# Tuning a minibinder against pyridoxamine 5'-phosphate oxidase

The target was a bacterial pyridoxamine 5'-phosphate oxidase.

Target sequence: MNTRQQQNTLCTDQLRDFFKSHHDKLLCTANKNGEPSIALMGTPRLNSAGNIELELSDNPSVSLNNIQENKAVVFLVYEPAGRARDYKGVRIYAEAIEILTEGEKLEHIRELLRIKFGDEQADGLVATVTFRITKLRPIVDRGQLWNEPPFADA

Starting binder: MTKAEKKAKVAKAAKTFNAKLAAAGVTDDQKTQLKKAAKALLKYFVDESSSAFKAAVSILQSVQKGATDNPKEVKEIIDYLIDLFFGGL

Predicted structure:
């Protein structure tokens, strides 16, 4: 057993660069009955361990409620093109591994938000969620291998 | 991540931040304070010290409030520091 494994091997430098350079992400969640929801997110970020961290504001949040009932999510990060088949991007399958609605870590994040964005954004913070990436699929599926860098060709 | 791996990552981040700070349009007094905040954030990242985090936040807030002549430049370097250690918050 390797209890020291701290890096998610799916979170390559290529994924980090793509994720960082495309600000807007779609988050797909579902409740316990499988009822889906899609939300536009500007805040997801990759941490040093290769997990995704997401700050959620406004309560109630459909995304937060769904994640609490069903830990499986998908993030979509993409670069649009003139035809859908030419889009570059990745479907990032992930599992919520930590949901914080209170505590010291949440309050530290709130203070960082206050420094960067001011009181309104900081006071609106209701949760932070950490996700482990479990698989990657290209945005346009042409039979490519999964878990490859987001720009892999068919 | 082991403590040794954290320290190696911290040393690289510190070198990167110091280079960025040298090129920033901030005063020498602001550079001194921002280096102190960066050190405290590094200690927080390695040791998970809540007191180090609080010290860093206090310094950053003070520098930001005092930046009457160059608020944009100070804001940019503070945002860079946070992004460098916390992943683009």
């Amino acid at each position: 057993m390797n209890t020291r494994q701290q890096q998610n091997t799916l979170c390559t430098d290529q994924l980090r660069d793509f994720f960082k350079s495309h600000h807007d992400k779609l988050l797909c969640t579902a409740n316990k009955n499988g009822e889906p929801s899609i939300a536009l997110m500007g805040t997801p970020r990759l941490n040093s361990a290769g997990n995704i961290e997401l700050e959620l504001s406004d309560n109630p949040s459909v995304s937060l409620n769904n994640i609490q009932e069903n830990k499986a999510v998908v993030f979509l990060v993409y670069e649009p093109a003139g035809r859908a088949r030419d889009y570059k991007g990745v479907r990032i399958y992930a599992e919520a591994i930590e949901i914080l609605t209170e505590g010291e870590k949440l309050e530290h994040i709130r203070e960082l938000l206050r420094i960067k964005f001011g009181d309104e954004q900081a006071d609106g913070l209701v949760a932070t969620v950490t996700f482990r990436i479990t698989k990657l699929r290209p945005i346009v599926d042409r039979g490519q291998l999964w878990n490859e860098p987001p720009f892999a060709d068919a | 991540m082991t403590k040794a791996e954290k320290k190696a990552k911290v040393a690289k981040a510190a070198k990167t931040f110091n280079a960025k700070l040298a090129a920033a349009g901030v005063t020498d007094d602001q550079k001194t304070q921002l280096k102190k905040a960066a050190k405290a954030l590094l200690k927080y990242f390695v040791d998970e010290s809540s007191s180090a985090f609080k010290a860093a936040v206090s310094i950053l807030q003070s520098v930001q409030k005092g930046a009457t002549d160059n608020p944009k430049e100070v804001k940019e370097i503070i945002d860079y520091l946070i992004d460098l250690f916390f992943g683009g918050l």

All structures and binding effects described here were predicted, and none was measured.

1. The first variant paired F to N at position 53 with L to N at position 89, and predicted affinity fell. The binder's F53 had rested against target H108 and L112, but N53 kept only H108. At the binder's tail, L89 had met target R45, L112, L113 and K116, whereas N89 only grazed target K20. The pose also shifted. Losing hydrophobic coverage was a plausible cause, though neither mutation could be blamed alone. The starting binder remained the parent.

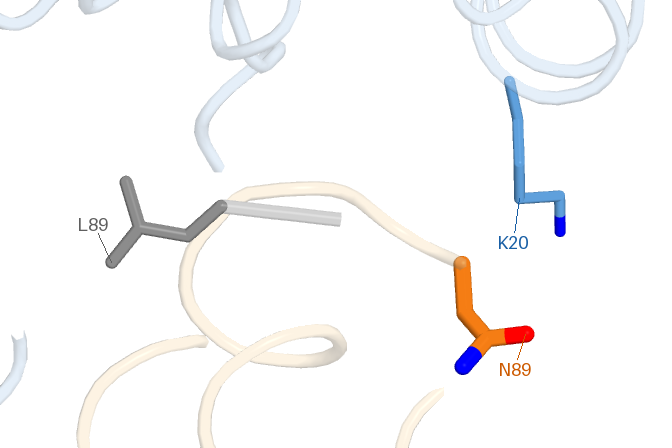
L to N at position 89 near target K20, with the old binder overlaid on the new pose, the old side chain gray, the new one orange and the target blue. The close-ups each come from a single predicted structure, whose polar contacts are dashed; the description keeps to bonds found in a majority of the models.

2. I to M at position 82, in the binder's fourth helix, was predicted to diminish binding sharply. I82 had nestled among target L112, I115 and K116, and methionine let go of I115. The binder changed pose, losing the hydrogen bonds from its Y44 and S50 to target H108 and E104. Isoleucine's compact, branched shape probably suited this spot better than a long, flexible chain, and I82 stayed.

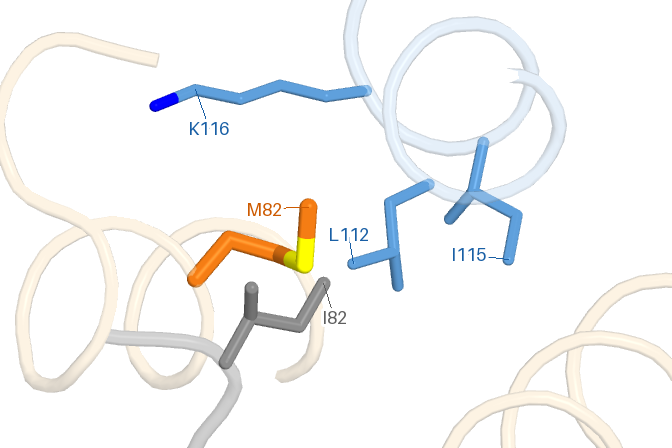
I to M at position 82, with target L112, I115 and K116.

3. With F to H at position 85, predicted affinity rose. F85, also in the fourth helix, had found no lasting partner, while H85 lay against target L112. The pose adjusted, bringing binder F53 against target E111 and binder Q61 against target I115, although binder L89 gave up some contacts. The benefit may have come from this reseating as well as from the histidine's own contact. This variant became the parent.

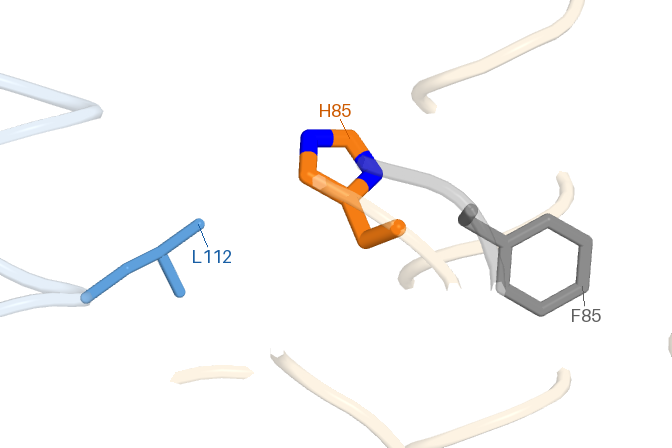
F to H at position 85, beside target L112.

4. S to R at position 50, in the third helix, left predicted affinity about level. Serine's hydrogen bond to target E104 became a salt bridge, with some packing against the same residue. Charge pairs must compete with water, which may be why the exchange brought no clear gain. The parent kept S50.

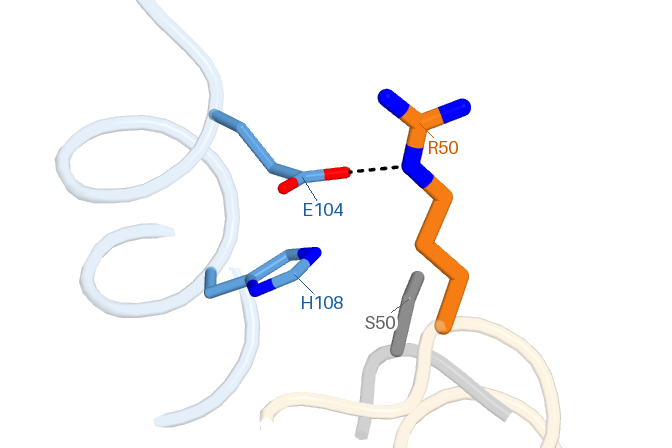
S to R at position 50, with target E104 and H108.

5. In the first helix, T to I at position 16 was predicted to be harmless. Neither side chain made lasting contact with the target, so the more hydrophobic isoleucine apparently had nothing to add to the interface. It was not carried forward.

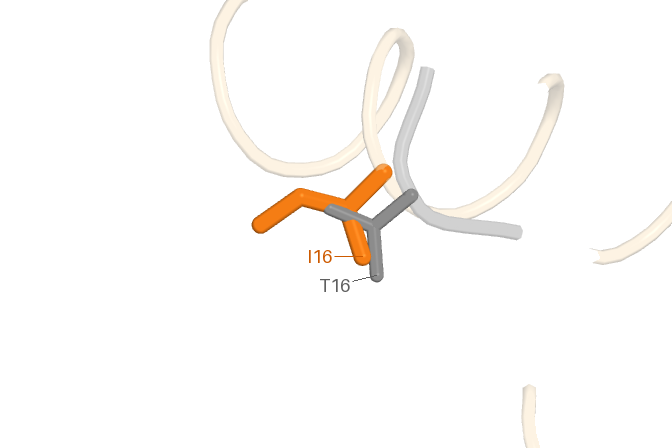
T to I at position 16, with no target residue near enough to draw.

6. A charge reversal, K to E at binder position 20, made little difference to predicted binding. This first-helix site did not engage the target with either charge, and the parent was retained.

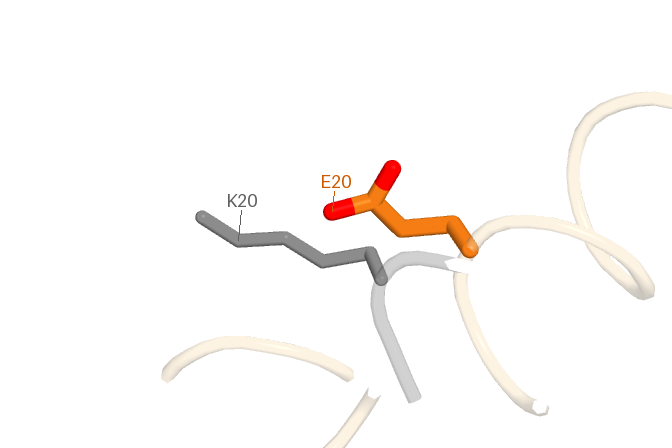
K to E at binder position 20, with no target residue in drawing range.

7. F to L at position 53 was predicted to boost binding. The ring had touched target H108, E111 and L112, while the smaller leucine touched only H108, so local contacts did not explain the gain. Elsewhere, binder Y44 moved its hydrogen bond from target H108 to K105, and binder M1 and F45 reached target R16 and N47, respectively. Less bulk on the third helix may have let the binder settle differently. Asparagine here had also lost L112, so that loss alone was unlikely to explain the first variant. The L53 variant became the parent.

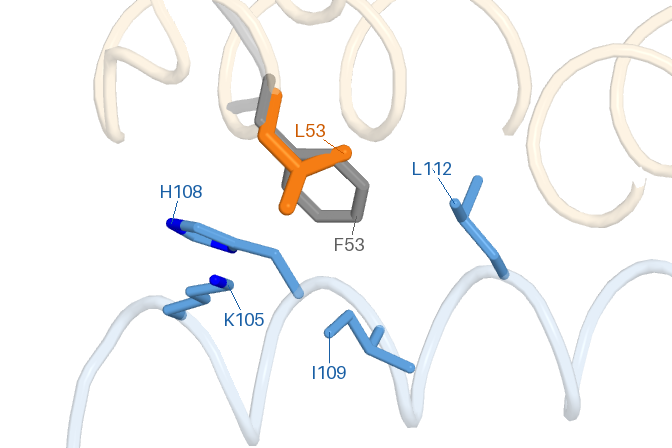
F to L at position 53 among target K105, H108, I109 and L112, with the old binder overlaid on the new pose.

8. Predicted affinity held steady after M to N at position 1. Methionine had leaned on target R16 and shared a backbone hydrogen bond with target S48, and asparagine kept neither contact. Binder Y44 gained a hydrogen bond to target E53, while binder E5 and K9 approached like charges on target D13 and R16. Either these changes balanced or the terminal contacts mattered little. M1 stayed.

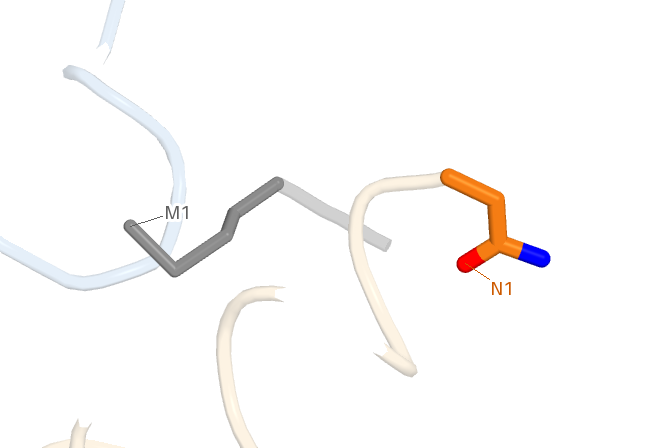
M to N at position 1, with the old binder overlaid on the new pose and no target residue close enough to show.

9. S to E at position 50 was predicted to be neutral. Glutamate gave up the hydrogen bond to target E104 and lay against neighboring K105, a natural partner for an acid. Neutral, positive and negative side chains had now fared alike here, suggesting a tolerant position. The parent was unchanged.

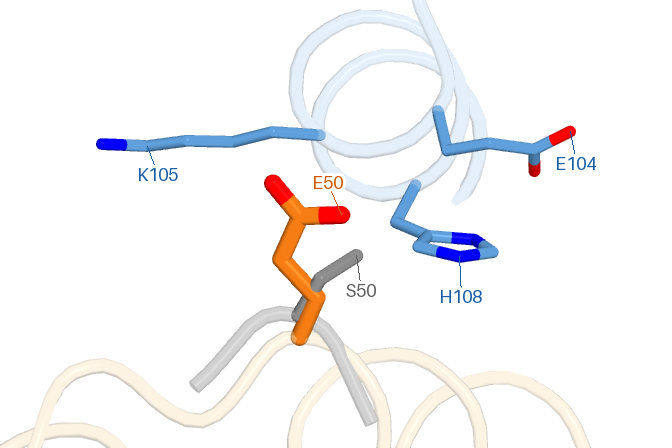
S to E at position 50, with target E104, K105 and H108.

10. After H to Y at position 85, predicted binding was much the same. Tyrosine preserved the contact with target L112, extended to I109 and R45, and hydrogen-bonded to R45. Both polar rings reached L112 where the original phenylalanine had not, so that shared contact may have mattered more than the extra ones. H85 was kept.

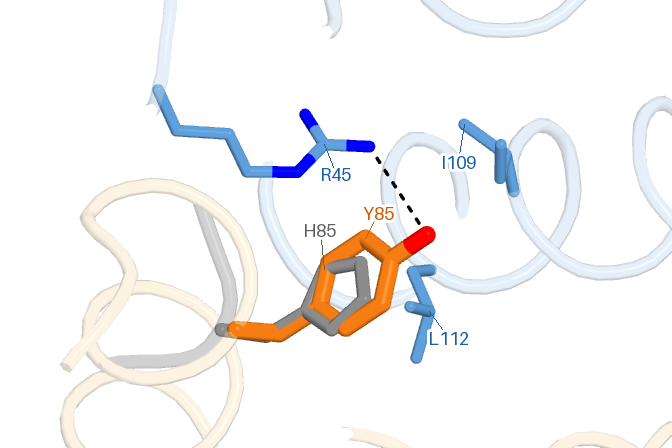
H to Y at position 85, with target R45, I109 and L112.

11. I to F at position 82 was predicted to be harmful. The ring held on to target L112 and K116 and added L113 and F117, but lost I115. Target K116 also lost a hydrogen bond from binder K75, and its salt bridge switched from binder D83 to D79. Both replacements for I82 had given up I115, suggesting that fit against this residue counted for more than a wider reach. The mutation was dropped.

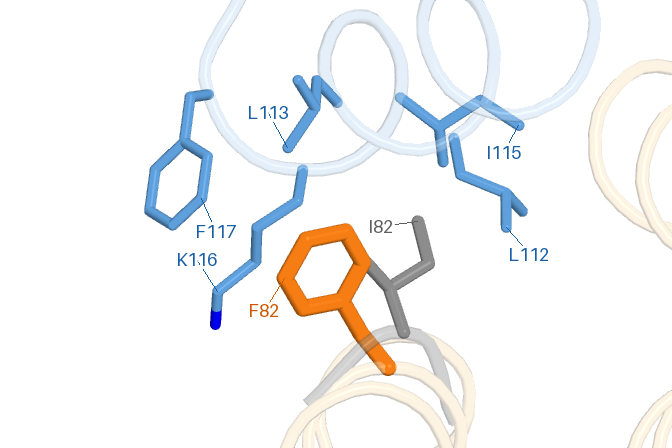
I to F at position 82, with target L112, L113, I115, K116 and F117.

12. I to M at position 78, a helical turn away, had no clear effect on predicted affinity. Both side chains only brushed target I115, consistent with a forgiving site at the edge of the interface. The parent kept I78.

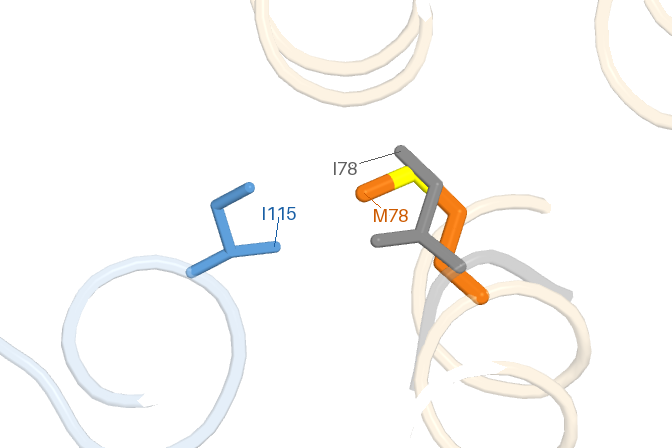
I to M at position 78, near target I115.

13. When M to Q at position 1 was combined with Y to R at position 44, predicted affinity fell steeply. Binder Q1 still touched target R16 but lost the backbone hydrogen bond to target S48. In the second helix, Y44 had hydrogen-bonded to target K105, whereas R44 put a positive charge beside that lysine. Binder F45 and E48 also lost contacts with the target's N47 and S48 loop. Since position 1 had tolerated asparagine, repulsion at position 44 seemed the likelier cause, but it was not tested alone. Neither mutation was kept.

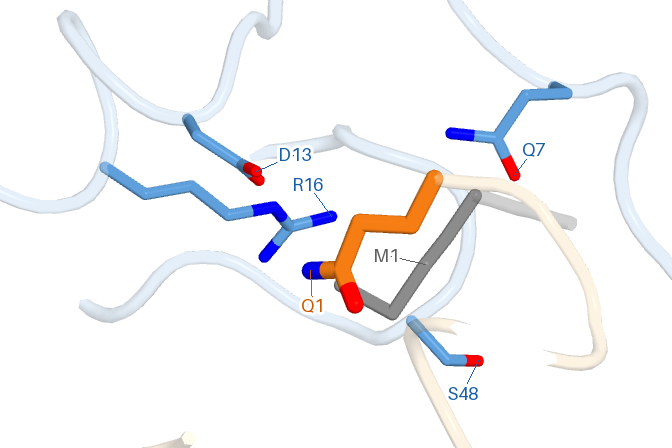
M to Q at position 1, with target Q7, D13, R16 and S48.

14. Together, L to F at position 60 and Q to Y at position 64 were predicted to be harmless. On the third helix, F60 settled against target L112 and I115, which leucine had only skimmed. However, Y64 lost glutamine's light touch on I115, and binder Q61 came away from it too. These effects may have canceled, and the parent stood.

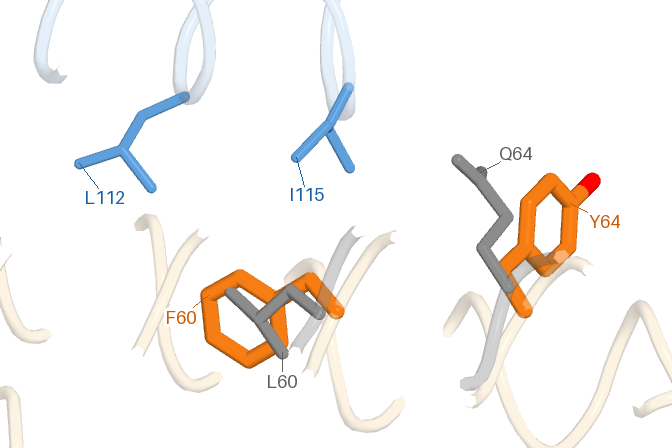
L to F at position 60 and Q to Y at position 64, with target L112 and I115.

15. Q to Y at position 61 left predicted binding essentially unchanged. Tyrosine maintained the third helix's contact with target I115 and added packing and a hydrogen bond to target E111. The contacts did not explain the lack of benefit. Q61 was retained.

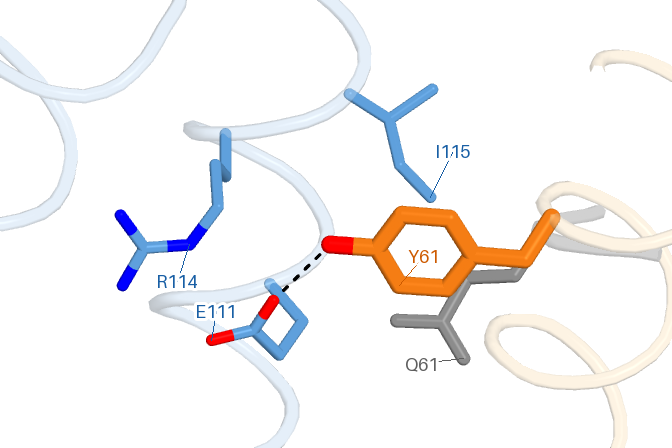
Q to Y at position 61, with target E111, R114 and I115.

16. The pairing of E to Y at position 5 and A to F at position 56 was predicted to be helpful. Neither original residue had engaged the target consistently. On the first helix, Y5 now lay across target D13, R16 and D17 and hydrogen-bonded to D17, while F56 on the third helix covered target L112. Binder T2 gained a hydrogen bond to target D13 and binder K9 a salt bridge to target D17, although binder M1 and Y44 lost their hydrogen bonds. Removing an acid near target aspartates and burying more of L112 could both have helped, but their shares were not separated. Both mutations were kept.

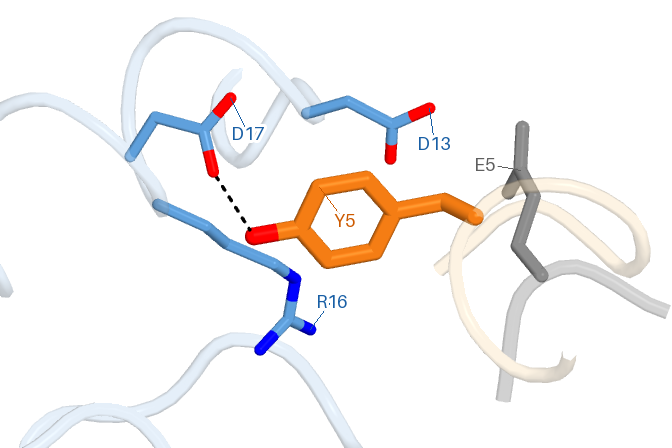
E to Y at position 5 beside target D13, R16 and D17, with the old binder overlaid on the new pose.

This last variant was the best overall, with predicted binding far better than that of the starting binder. It carried E to Y at position 5, F to L at position 53, A to F at position 56 and F to H at position 85.

Final binder: MTKAYKKAKVAKAAKTFNAKLAAAGVTDDQKTQLKKAAKALLKYFVDESSSALKAFVSILQSVQKGATDNPKEVKEIIDYLIDLHFGGL

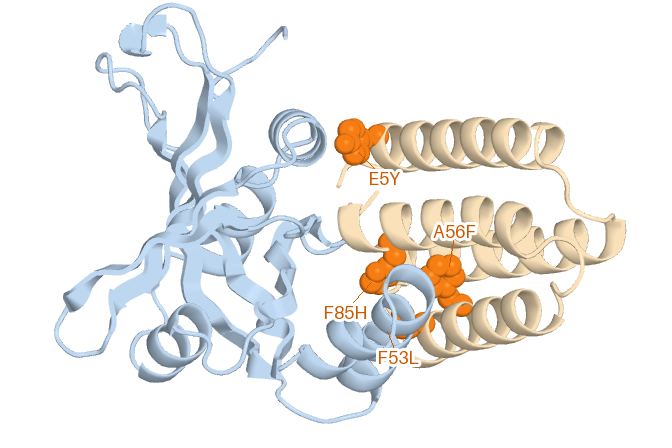
The final complex, with the target pale blue, the binder pale orange and the side chains that differ from the start as orange spheres.

The predictions favored a binder that covered the target helix from H108 to K116, especially the hydrophobic L112 and I115. On the binder, isoleucine was preferred at position 82, leucine at 53 and a polar ring, histidine or tyrosine, at 85. Binder F56, V57 and F86 added hydrophobic packing. Around that core, binder Q61 hydrogen-bonded to target E111, binder Q64 and K75 reached the target backbone, and binder D83 paired with target K116. A second patch, target D13, R16 and D17, was met by a hydrogen-bonding aromatic at binder position 5 and a positive charge at 9, though Y5 was only assessed together with F56.

The predictions argued against methionine or phenylalanine at binder position 82. With less certainty, because those mutations came in pairs, they also disfavored a positive charge at 44 beside target K105 and asparagines at both 53 and 89. Binder positions 16, 20, 50 and 78 tolerated the changes tried, and extra contacts alone were no guarantee of higher predicted affinity.